Target: a bacterial flavin reductase family protein

Target sequence: MWEEVVAREKAQHDARDFRAALGCFPTGVCLVTTLAADGRRVGLTANSFSSVSLDPPMVLWSLARSASCAPVFRDAEYFAINVLSARDAELSSHFARSGEDKFARFAARFQAGLGGAPVLDEAAATFECHSRHRYYGGDHIIVIGVVERYAHSERAPLVFHRGRYANL

Starting binder: MKEFTLDEIFAAALKKNFVPGGWSKLDGDNVYEEFIEFLAERRGLEDPSEVKKITLKELKEALEEYSVLSEEDIQEILDAVEEAQ

The two are predicted to dock like this:
Amino acid sequence: MWEEVVAREKAQHDARDFRAALGCFPTGVCLVTTLAADGRRVGLTANSFSSVSLDPPMVLWSLARSASCAPVFRDAEYFAINVLSARDAELSSHFARSGEDKFARFAARFQAGLGGAPVLDEAAATFECHSRHRYYGGDHIIVIGVVERYAHSERAPLVFHRGRYANL
Amino acid sequence: MKEFTLDEIFAAALKKNFVPGGWSKLDGDNVYEEFIEFLAERRGLEDPSEVKKITLKELKEALEEYSVLSEEDIQEILDAVEEAQ
Repeated sequence: MWEEVVAREKAQHDARDFRAALGCFPTGVCLVTTLAADGRRVGLTANSFSSVSLDPPMVLWSLARSASCAPVFRDAEYFAINVLSARDAELSSHFARSGEDKFARFAARFQAGLGGAPVLDEAAATFECHSRHRYYGGDHIIVIGVVERYAHSERAPLVFHRGRYANL
Repeated sequence: MKEFTLDEIFAAALKKNFVPGGWSKLDGDNVYEEFIEFLAERRGLEDPSEVKKITLKELKEALEEYSVLSEEDIQEILDAVEEAQ
């Protein structure tokens, strides 16, 4: 059944219905990680990763302004995008909630990367980025980075679709 | 009516691959907390930490209002929460 919604005519669009529309697009899942100026490891779960450019190699993701670690990423010179494999739904959910020292439980899974940004072992892929631009995106900040180092594997990716983890 | 802690609910949902609240976006480090804030608002509470336990009826109604999940998916979560006991 096809339904059309005109968001402009509802001064405040129905956020649940708009999220349902967005959910029609299946995505991968990544952890975005960095090192704070005080030496703390910081990370969050995101599914907004996208390629931007091949030359120079550039990627983007969207940082929710409401994220508790948003100020750290706003200031970060380096960050890593860690594309999660199919095995890592628990890791995804762990980094999607707030908590102290989230890396301690999974310490063996991370190594220090460029700028000290944690890089995930056994990821589907990793992209180590220098932050280049930050643009207004409403309740998000669009973060663009130049990829300085990357790795990839044959591991099946974790998929997210309509509120549920899935596999290819 | 039988009540369940939020941790019981979240764990049961995750075993069925559901993110709590049934968001279409995995977006940030406070996704669970946003759902808890919604539960508090629904109850007329200002402090989300006061939401400690809920019934399956309240969970069903909250997911219907908040989530992108189908009725079938919501029922699957409710069943999983009940079975985890």

All structures and binding changes described here were computational predictions, not experimental observations.

## Mutant 1

D27T, N30F and Y32D replaced residues that contacted the target's His140, Ser66/Ala96 and Ser93/Ala96/Arg97, respectively. The mutant ranked far lower than the starting design, which remained the running best. Binder Asp32 paired with target Arg97, but the pose shifted. Binder Phe30 took up target Thr45 and Asn47 while binder Leu26 lost them, suggesting that the ring displaced a useful anchor.

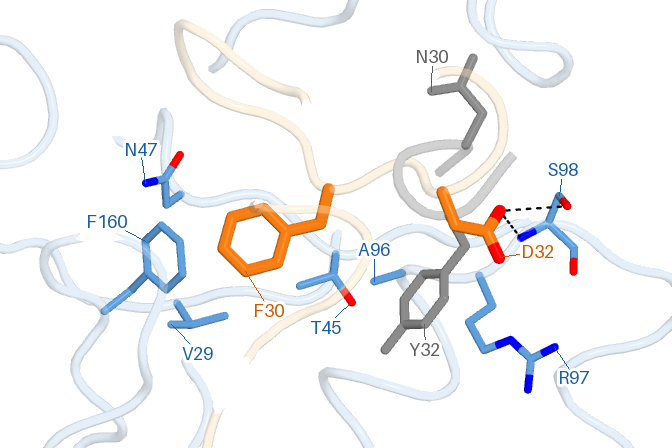
N30F and Y32D near target Thr45, Asn47 and Arg97, with the old binder laid onto the new pose (old side chains gray, new orange, target blue). Here and below, any dashes link polar atoms that lie close in one sampled model; the text goes by what most predictions agree on, which may be fewer bonds.

## Mutant 2

F10V, V19Y and Y66W changed a residue that grazed target Arg97, one that lay against target Phe160 and Tyr165, and one whose backbone bonded to target Arg19. The predicted effect was negative. Binder Trp66 kept its bond, and Val10 made no steady contact. Binder Tyr19 reached target Ala96 but lost valine's backbone hydrogen bond to target Gly163, perhaps because the ring fitted less well.

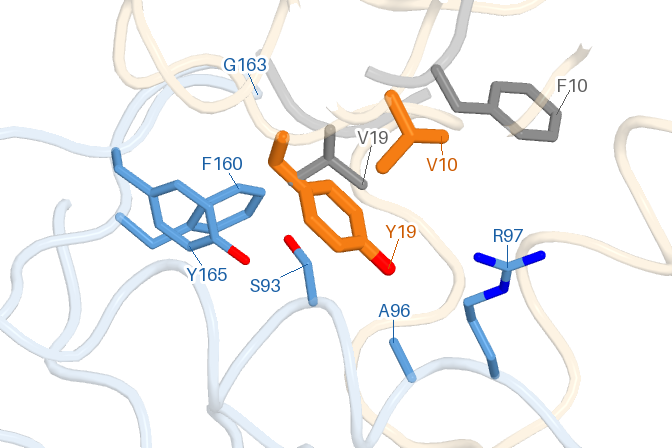
V19Y and F10V with target Ala96, Arg97, Phe160 and Tyr165.

## Mutant 3

L14M, F18H and L69F altered residues resting on the target's Ser93/Tyr165, Arg164 and Gly163, respectively. This was a much poorer predicted binder. Binder Met14 traded target Ser93 for Ala89, while binder His18 and Phe69 both touched target Arg164. Farther away, binder Glu33 lost packing against target Arg97 and Ser98. These modest changes did not explain so large a drop.

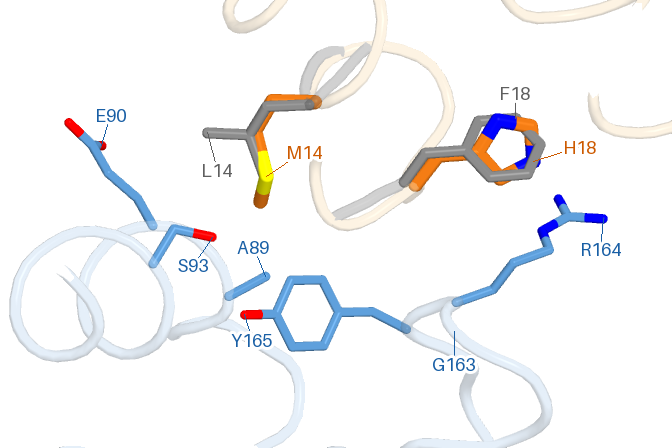
L14M and F18H beside target Ala89, Ser93, Arg164 and Tyr165.

## Mutant 4

V19H changed the valine on target Phe160 and Tyr165, while K25H and S67W changed residues hydrogen-bonded to target His140 and Arg16. The mutant ranked lower. Binder His19 no longer touched target Phe160, binder His25 moved to target Leu22, and binder Trp67 had no lasting contact. Binder Leu26 also lost its backbone bond to target Asn47, so the loop was probably less well seated.

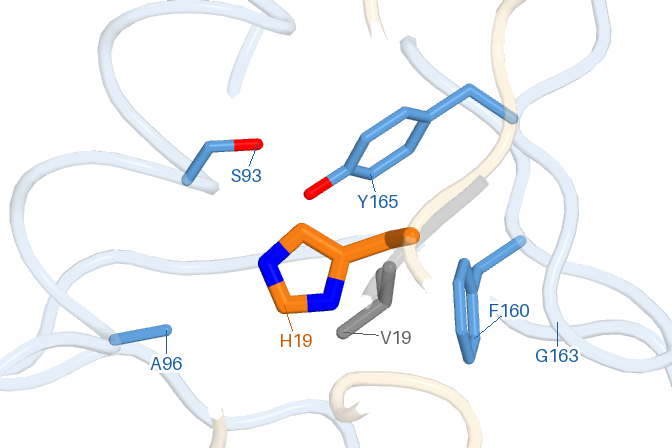
V19H with target Ser93, Phe160 and Tyr165.

## Mutant 5

L26H replaced the leucine nestled among target Val29, Thr45, Asn47, Phe160 and Tyr165. With it came N30H, at a residue bonded to target Ser66 and Ala96, and E76D, at a salt bridge to target Arg164. The predicted effect was strongly negative. Binder His26 only brushed target Asn47, binder His30 shifted to target Ala67 and Ser68, and the shorter Asp76 lost the bridge. A polar ring likely suited the leucine's largely hydrophobic site poorly.

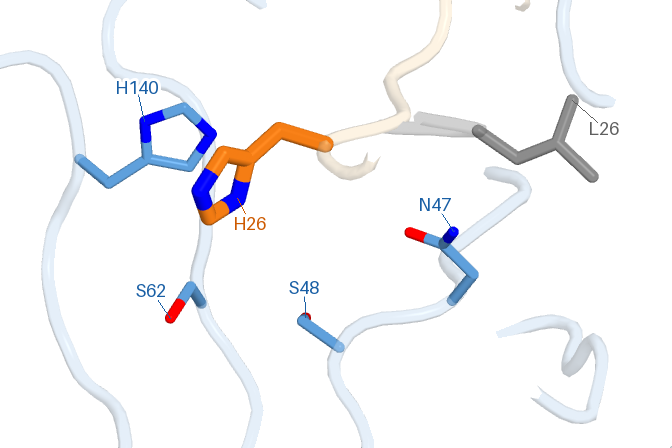
L26H near target Asn47 and His140, with the old binder laid onto the new pose.

## Mutant 6

N17G removed a side chain lying on target Tyr165, and L26A shortened the leucine between target Val29, Thr45 and Phe160. The result was a poorer predicted binder. Binder Gly17 kept only its backbone bond to target Tyr165, and binder Ala26 touched only target Phe160. Lost packing was the likely cost, though neither mutation was tested alone.

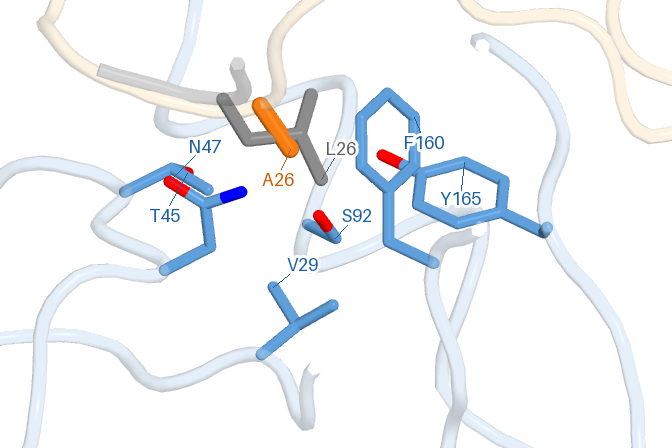
L26A among target Val29, Thr45, Asn47 and Phe160.

## Mutant 7

W23D replaced a tryptophan lying against target Arg19. N30I changed the asparagine bonded to target Ser66 and Ala96, and E64L changed a glutamate whose backbone bonded to target Arg16. The mutant ranked higher, and all three mutations entered the running best. Binder Asp23 formed a salt bridge with target Arg19. Binder Ile30 rested on target Ser66 and kept the backbone bond to Ala96, while binder Leu64 hardly reached the target. Charge pairing and compact packing were both plausible sources of the gain.

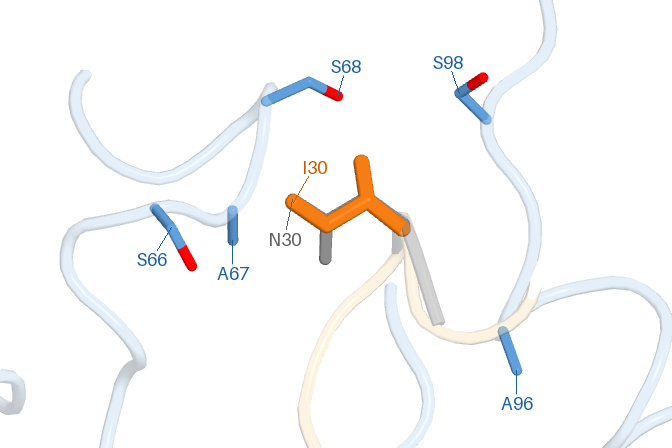
N30I beside target Ser66, Ala67 and Ala96.

## Mutant 8

V19P, D23E and E33F altered the valine on target Phe160 and Tyr165, the aspartate paired with target Arg19, and a glutamate hydrogen-bonded to target Ser98. This mutant ranked far below the running best. It could not be placed reliably on the target, so its contacts were unknown. Proline may have distorted the loop, and phenylalanine could not have supplied glutamate's side-chain hydrogen bonds.

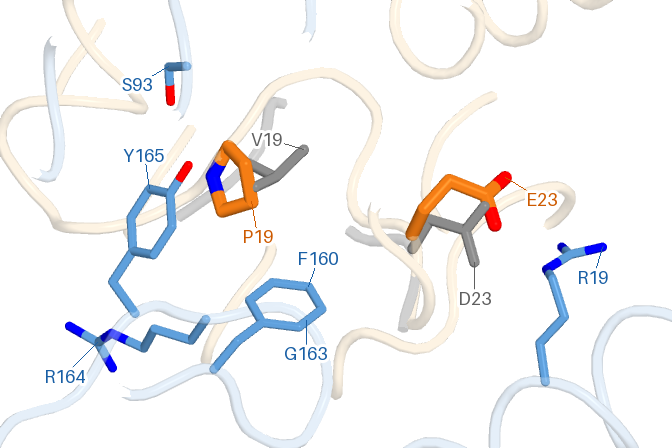
V19P and D23E with target Arg19, Phe160 and Tyr165.

## Mutant 9

K25R changed a lysine that by then only skimmed target Leu22, Asn47, His140 and Phe160. E33D shortened the glutamate on target Ser98. The pair gave a better predicted binder and became the running best. Binder Asp33 kept a hydrogen bond to target Ser98, and binder Arg25 lay against target Arg19 despite their like charges. Arginines can stack, and binder Asp23 may have offset the repulsion, but the contacts did not settle which mutation helped.

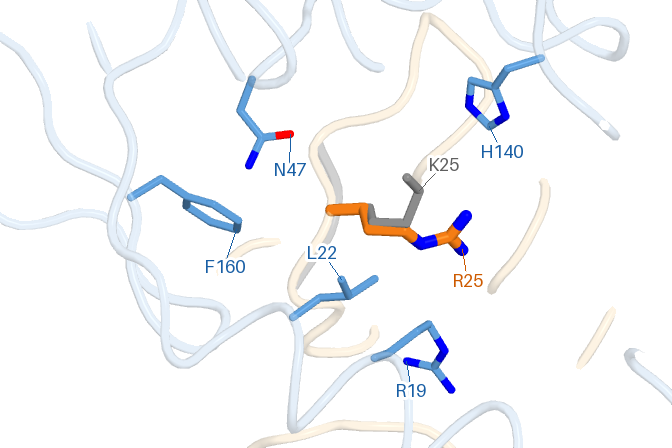
K25R with target Arg19, Leu22 and His140.

## Mutant 10

V31W enlarged a valine resting on target Ala96, and Y32I replaced a tyrosine that touched target Ala96 and Arg97 and hydrogen-bonded to Ser93. The predicted effect was large and negative. Both new side chains still packed there, but the Ser93 bond disappeared, as did the backbone bonds from binder positions 30 and 31 to target Ala96. Added bulk and the missing hydroxyl may have unseated the start of this helix.

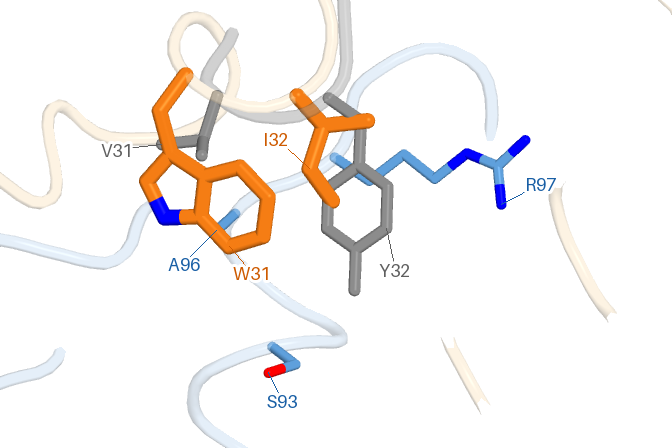
Y32I and V31W against target Ser93, Ala96 and Arg97.

## Mutant 11

L14F, F18H and L64K changed residues touching the target's Glu90/Ser93/Tyr165, Arg164 and, faintly, Arg16. The mutant ranked much lower. Binder Phe14 added target Ala89, binder His18 hydrogen-bonded to target Arg164, and binder Lys64 made no steady contact. However, backbone bonds from binder Lys16 to target Arg164 and from binder Ile30 and Val31 to target Ala96 were lost. The local gains possibly came at the expense of overall fit.

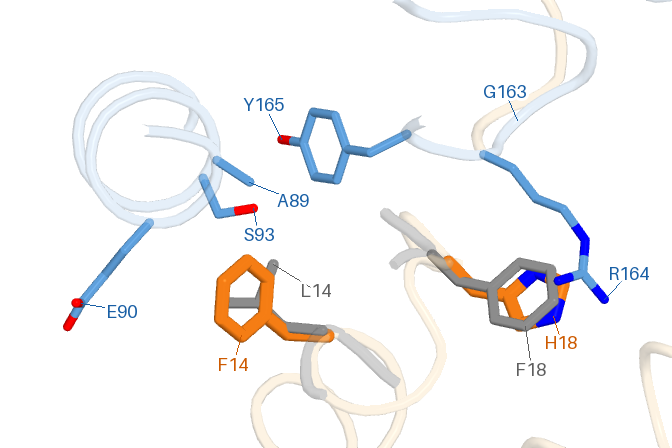
L14F and F18H near target Ala89, Ser93, Arg164 and Tyr165.

## Mutant 12

D27Q, I30G and V68A replaced residues contacting the target's His140, Ser66/Ala67/Ala96 and Arg19/Ala20/Arg162, respectively. This was a poorer predicted binder. Binder Gln27 still bonded to target His140, but binder Gly30 merely grazed target Ala96 and binder Ala68 kept only target Ala20. Binder Asp73 also lost its salt bridge to target Arg164. The smaller residues probably left too little packing.

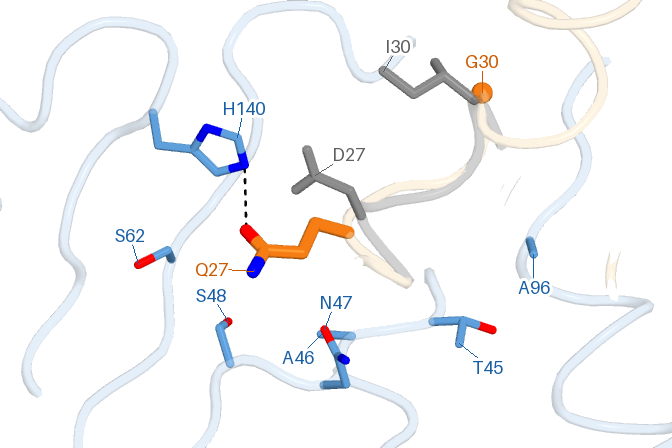
D27Q and I30G with target Thr45, Ala96 and His140.

## Mutant 13

D29E lengthened an aspartate bonded to target Ser68, Ser98 and Lys102. R43A changed a residue with no steady target contact, and L69Y replaced the leucine on target Gly163. The mutant ranked about level with the running best and was not carried forward. Binder Glu29 retained the Ser68 bonds and Lys102 salt bridge, and binder Tyr69 hydrogen-bonded to target Gly163. Gains may have balanced losses, which included binder Asp23's salt bridge and the backbone bonds of binder Ile30 and Val31 to target Ala96.

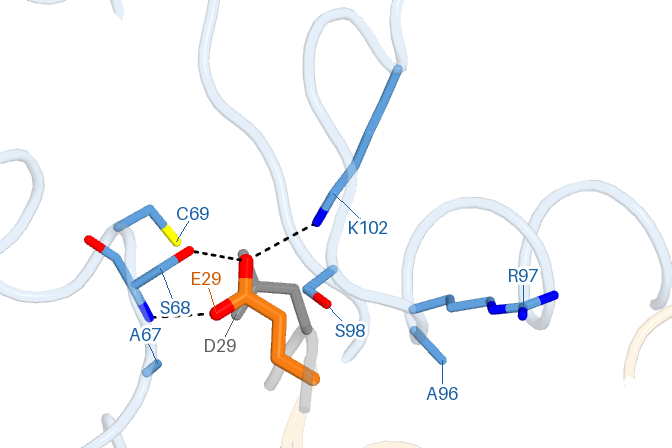
D29E among target Ser68, Ala96, Ser98 and Lys102.

## Mutant 14

R25L, D27E and I30Y altered the residues on the target's Arg19, His140 and Ser66/Ala67/Ala96, respectively. The predicted effect was sharply negative. Binder Glu27 held on to target His140, but binder Leu25 made only glancing contacts. Binder Tyr30 lay on target Ala64 and Ala67 without the backbone bond to Ala96. As with phenylalanine and histidine, a ring at position 30 may have been hard to accommodate.

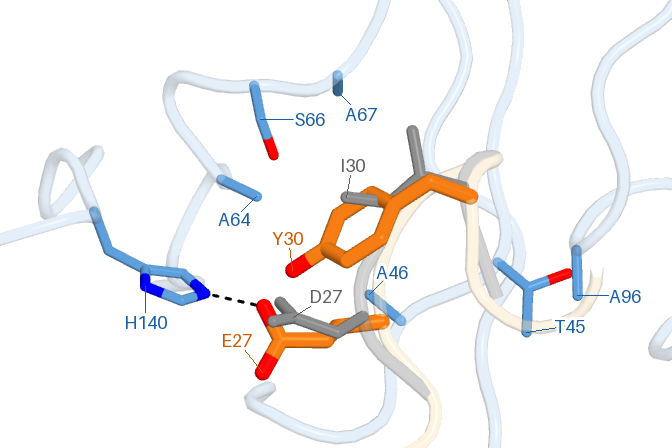
I30Y and D27E with target Ala64, Ala67, Ala96 and His140.

## Mutant 15

L14P changed the helical leucine against target Glu90, Ser93 and Tyr165, and L69V shortened the leucine on target Gly163. The mutant ranked far lower. No dependable binding pose emerged. Proline lacks the amide hydrogen that helices rely on, so disruption of the binder's first helix was a reasonable suspicion.

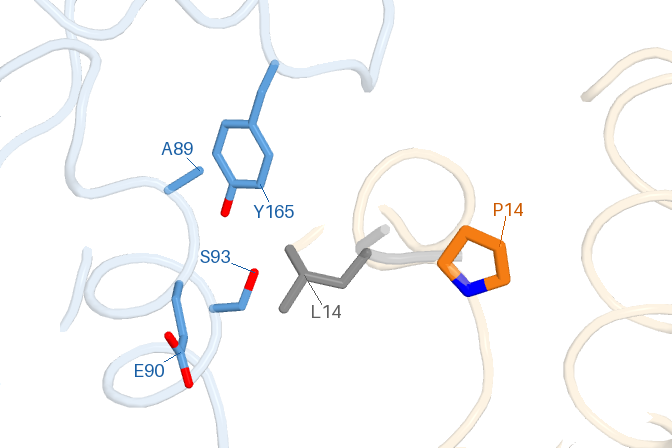
L14P near target Glu90, Ser93 and Tyr165.

## Mutant 16

N17V and F18D replaced residues on target Tyr165 and Arg164, and L26H again changed the leucine among target Val29, Thr45, Asn47 and Phe160. This was a far poorer predicted binder. Its placement was too uncertain to assign contacts. The result agreed with a hydrophobic preference at binder position 26, though the other mutations could have contributed.

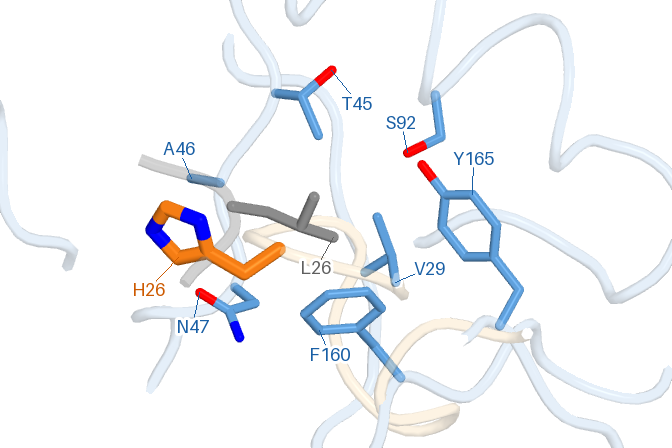
L26H near target Val29, Thr45 and Phe160, with the mutant laid onto the earlier design's pose.

## Final design

The best design was mutant 9, carrying W23D, K25R, N30I, E33D and E64L. It ranked higher than the start and had a confidently predicted interface.

Final sequence: MKEFTLDEIFAAALKKNFVPGGDSRLDGDIVYDEFIEFLAERRGLEDPSEVKKITLKELKEALLEYSVLSEEDIQEILDAVEEAQ

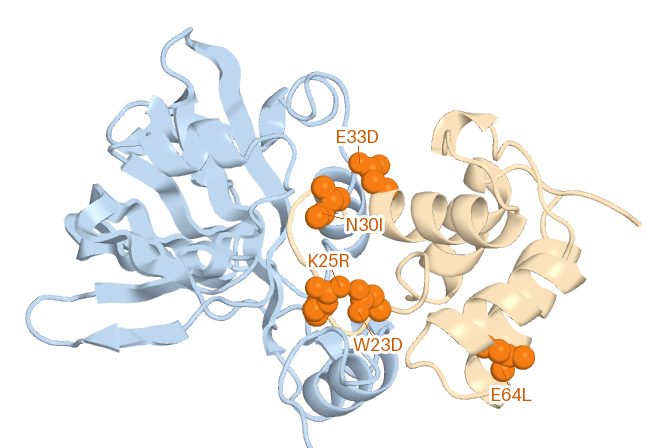
The final complex, with the target pale blue, the binder pale orange and side chains differing from the start as orange spheres.

## What the target wanted

Because mutations always came in groups, single-position preferences remained inferences. The predictions favored aliphatic side chains at the center: binder Leu26 against target Val29, Thr45 and Phe160, binder Val19 on target Phe160 and Tyr165, binder Leu14 on target Ser93 and Tyr165, and binder Ile30 beside target Ser66 and Ala67. Binder Phe18 and Tyr32 supplied rings against target Arg164 and Arg97, and backbone bonds tied the long loop to target Thr45, Asn47, Ala96 and Tyr165.

Around this core, the predictions favored acidic residues: binder Asp23 at target Arg19, Asp27 at His140, Asp or Glu29 at Lys102, Asp33 at Ser98, and Asp7, Asp73 and Glu76 at Arg97 and Arg164. Binder Arg25 was a basic exception.

The predictions disfavored mutants with rings at binder positions 19, 30 or 31, histidine or alanine at 26, proline at 14 or 19, or trimmed side chains at 30 and 68.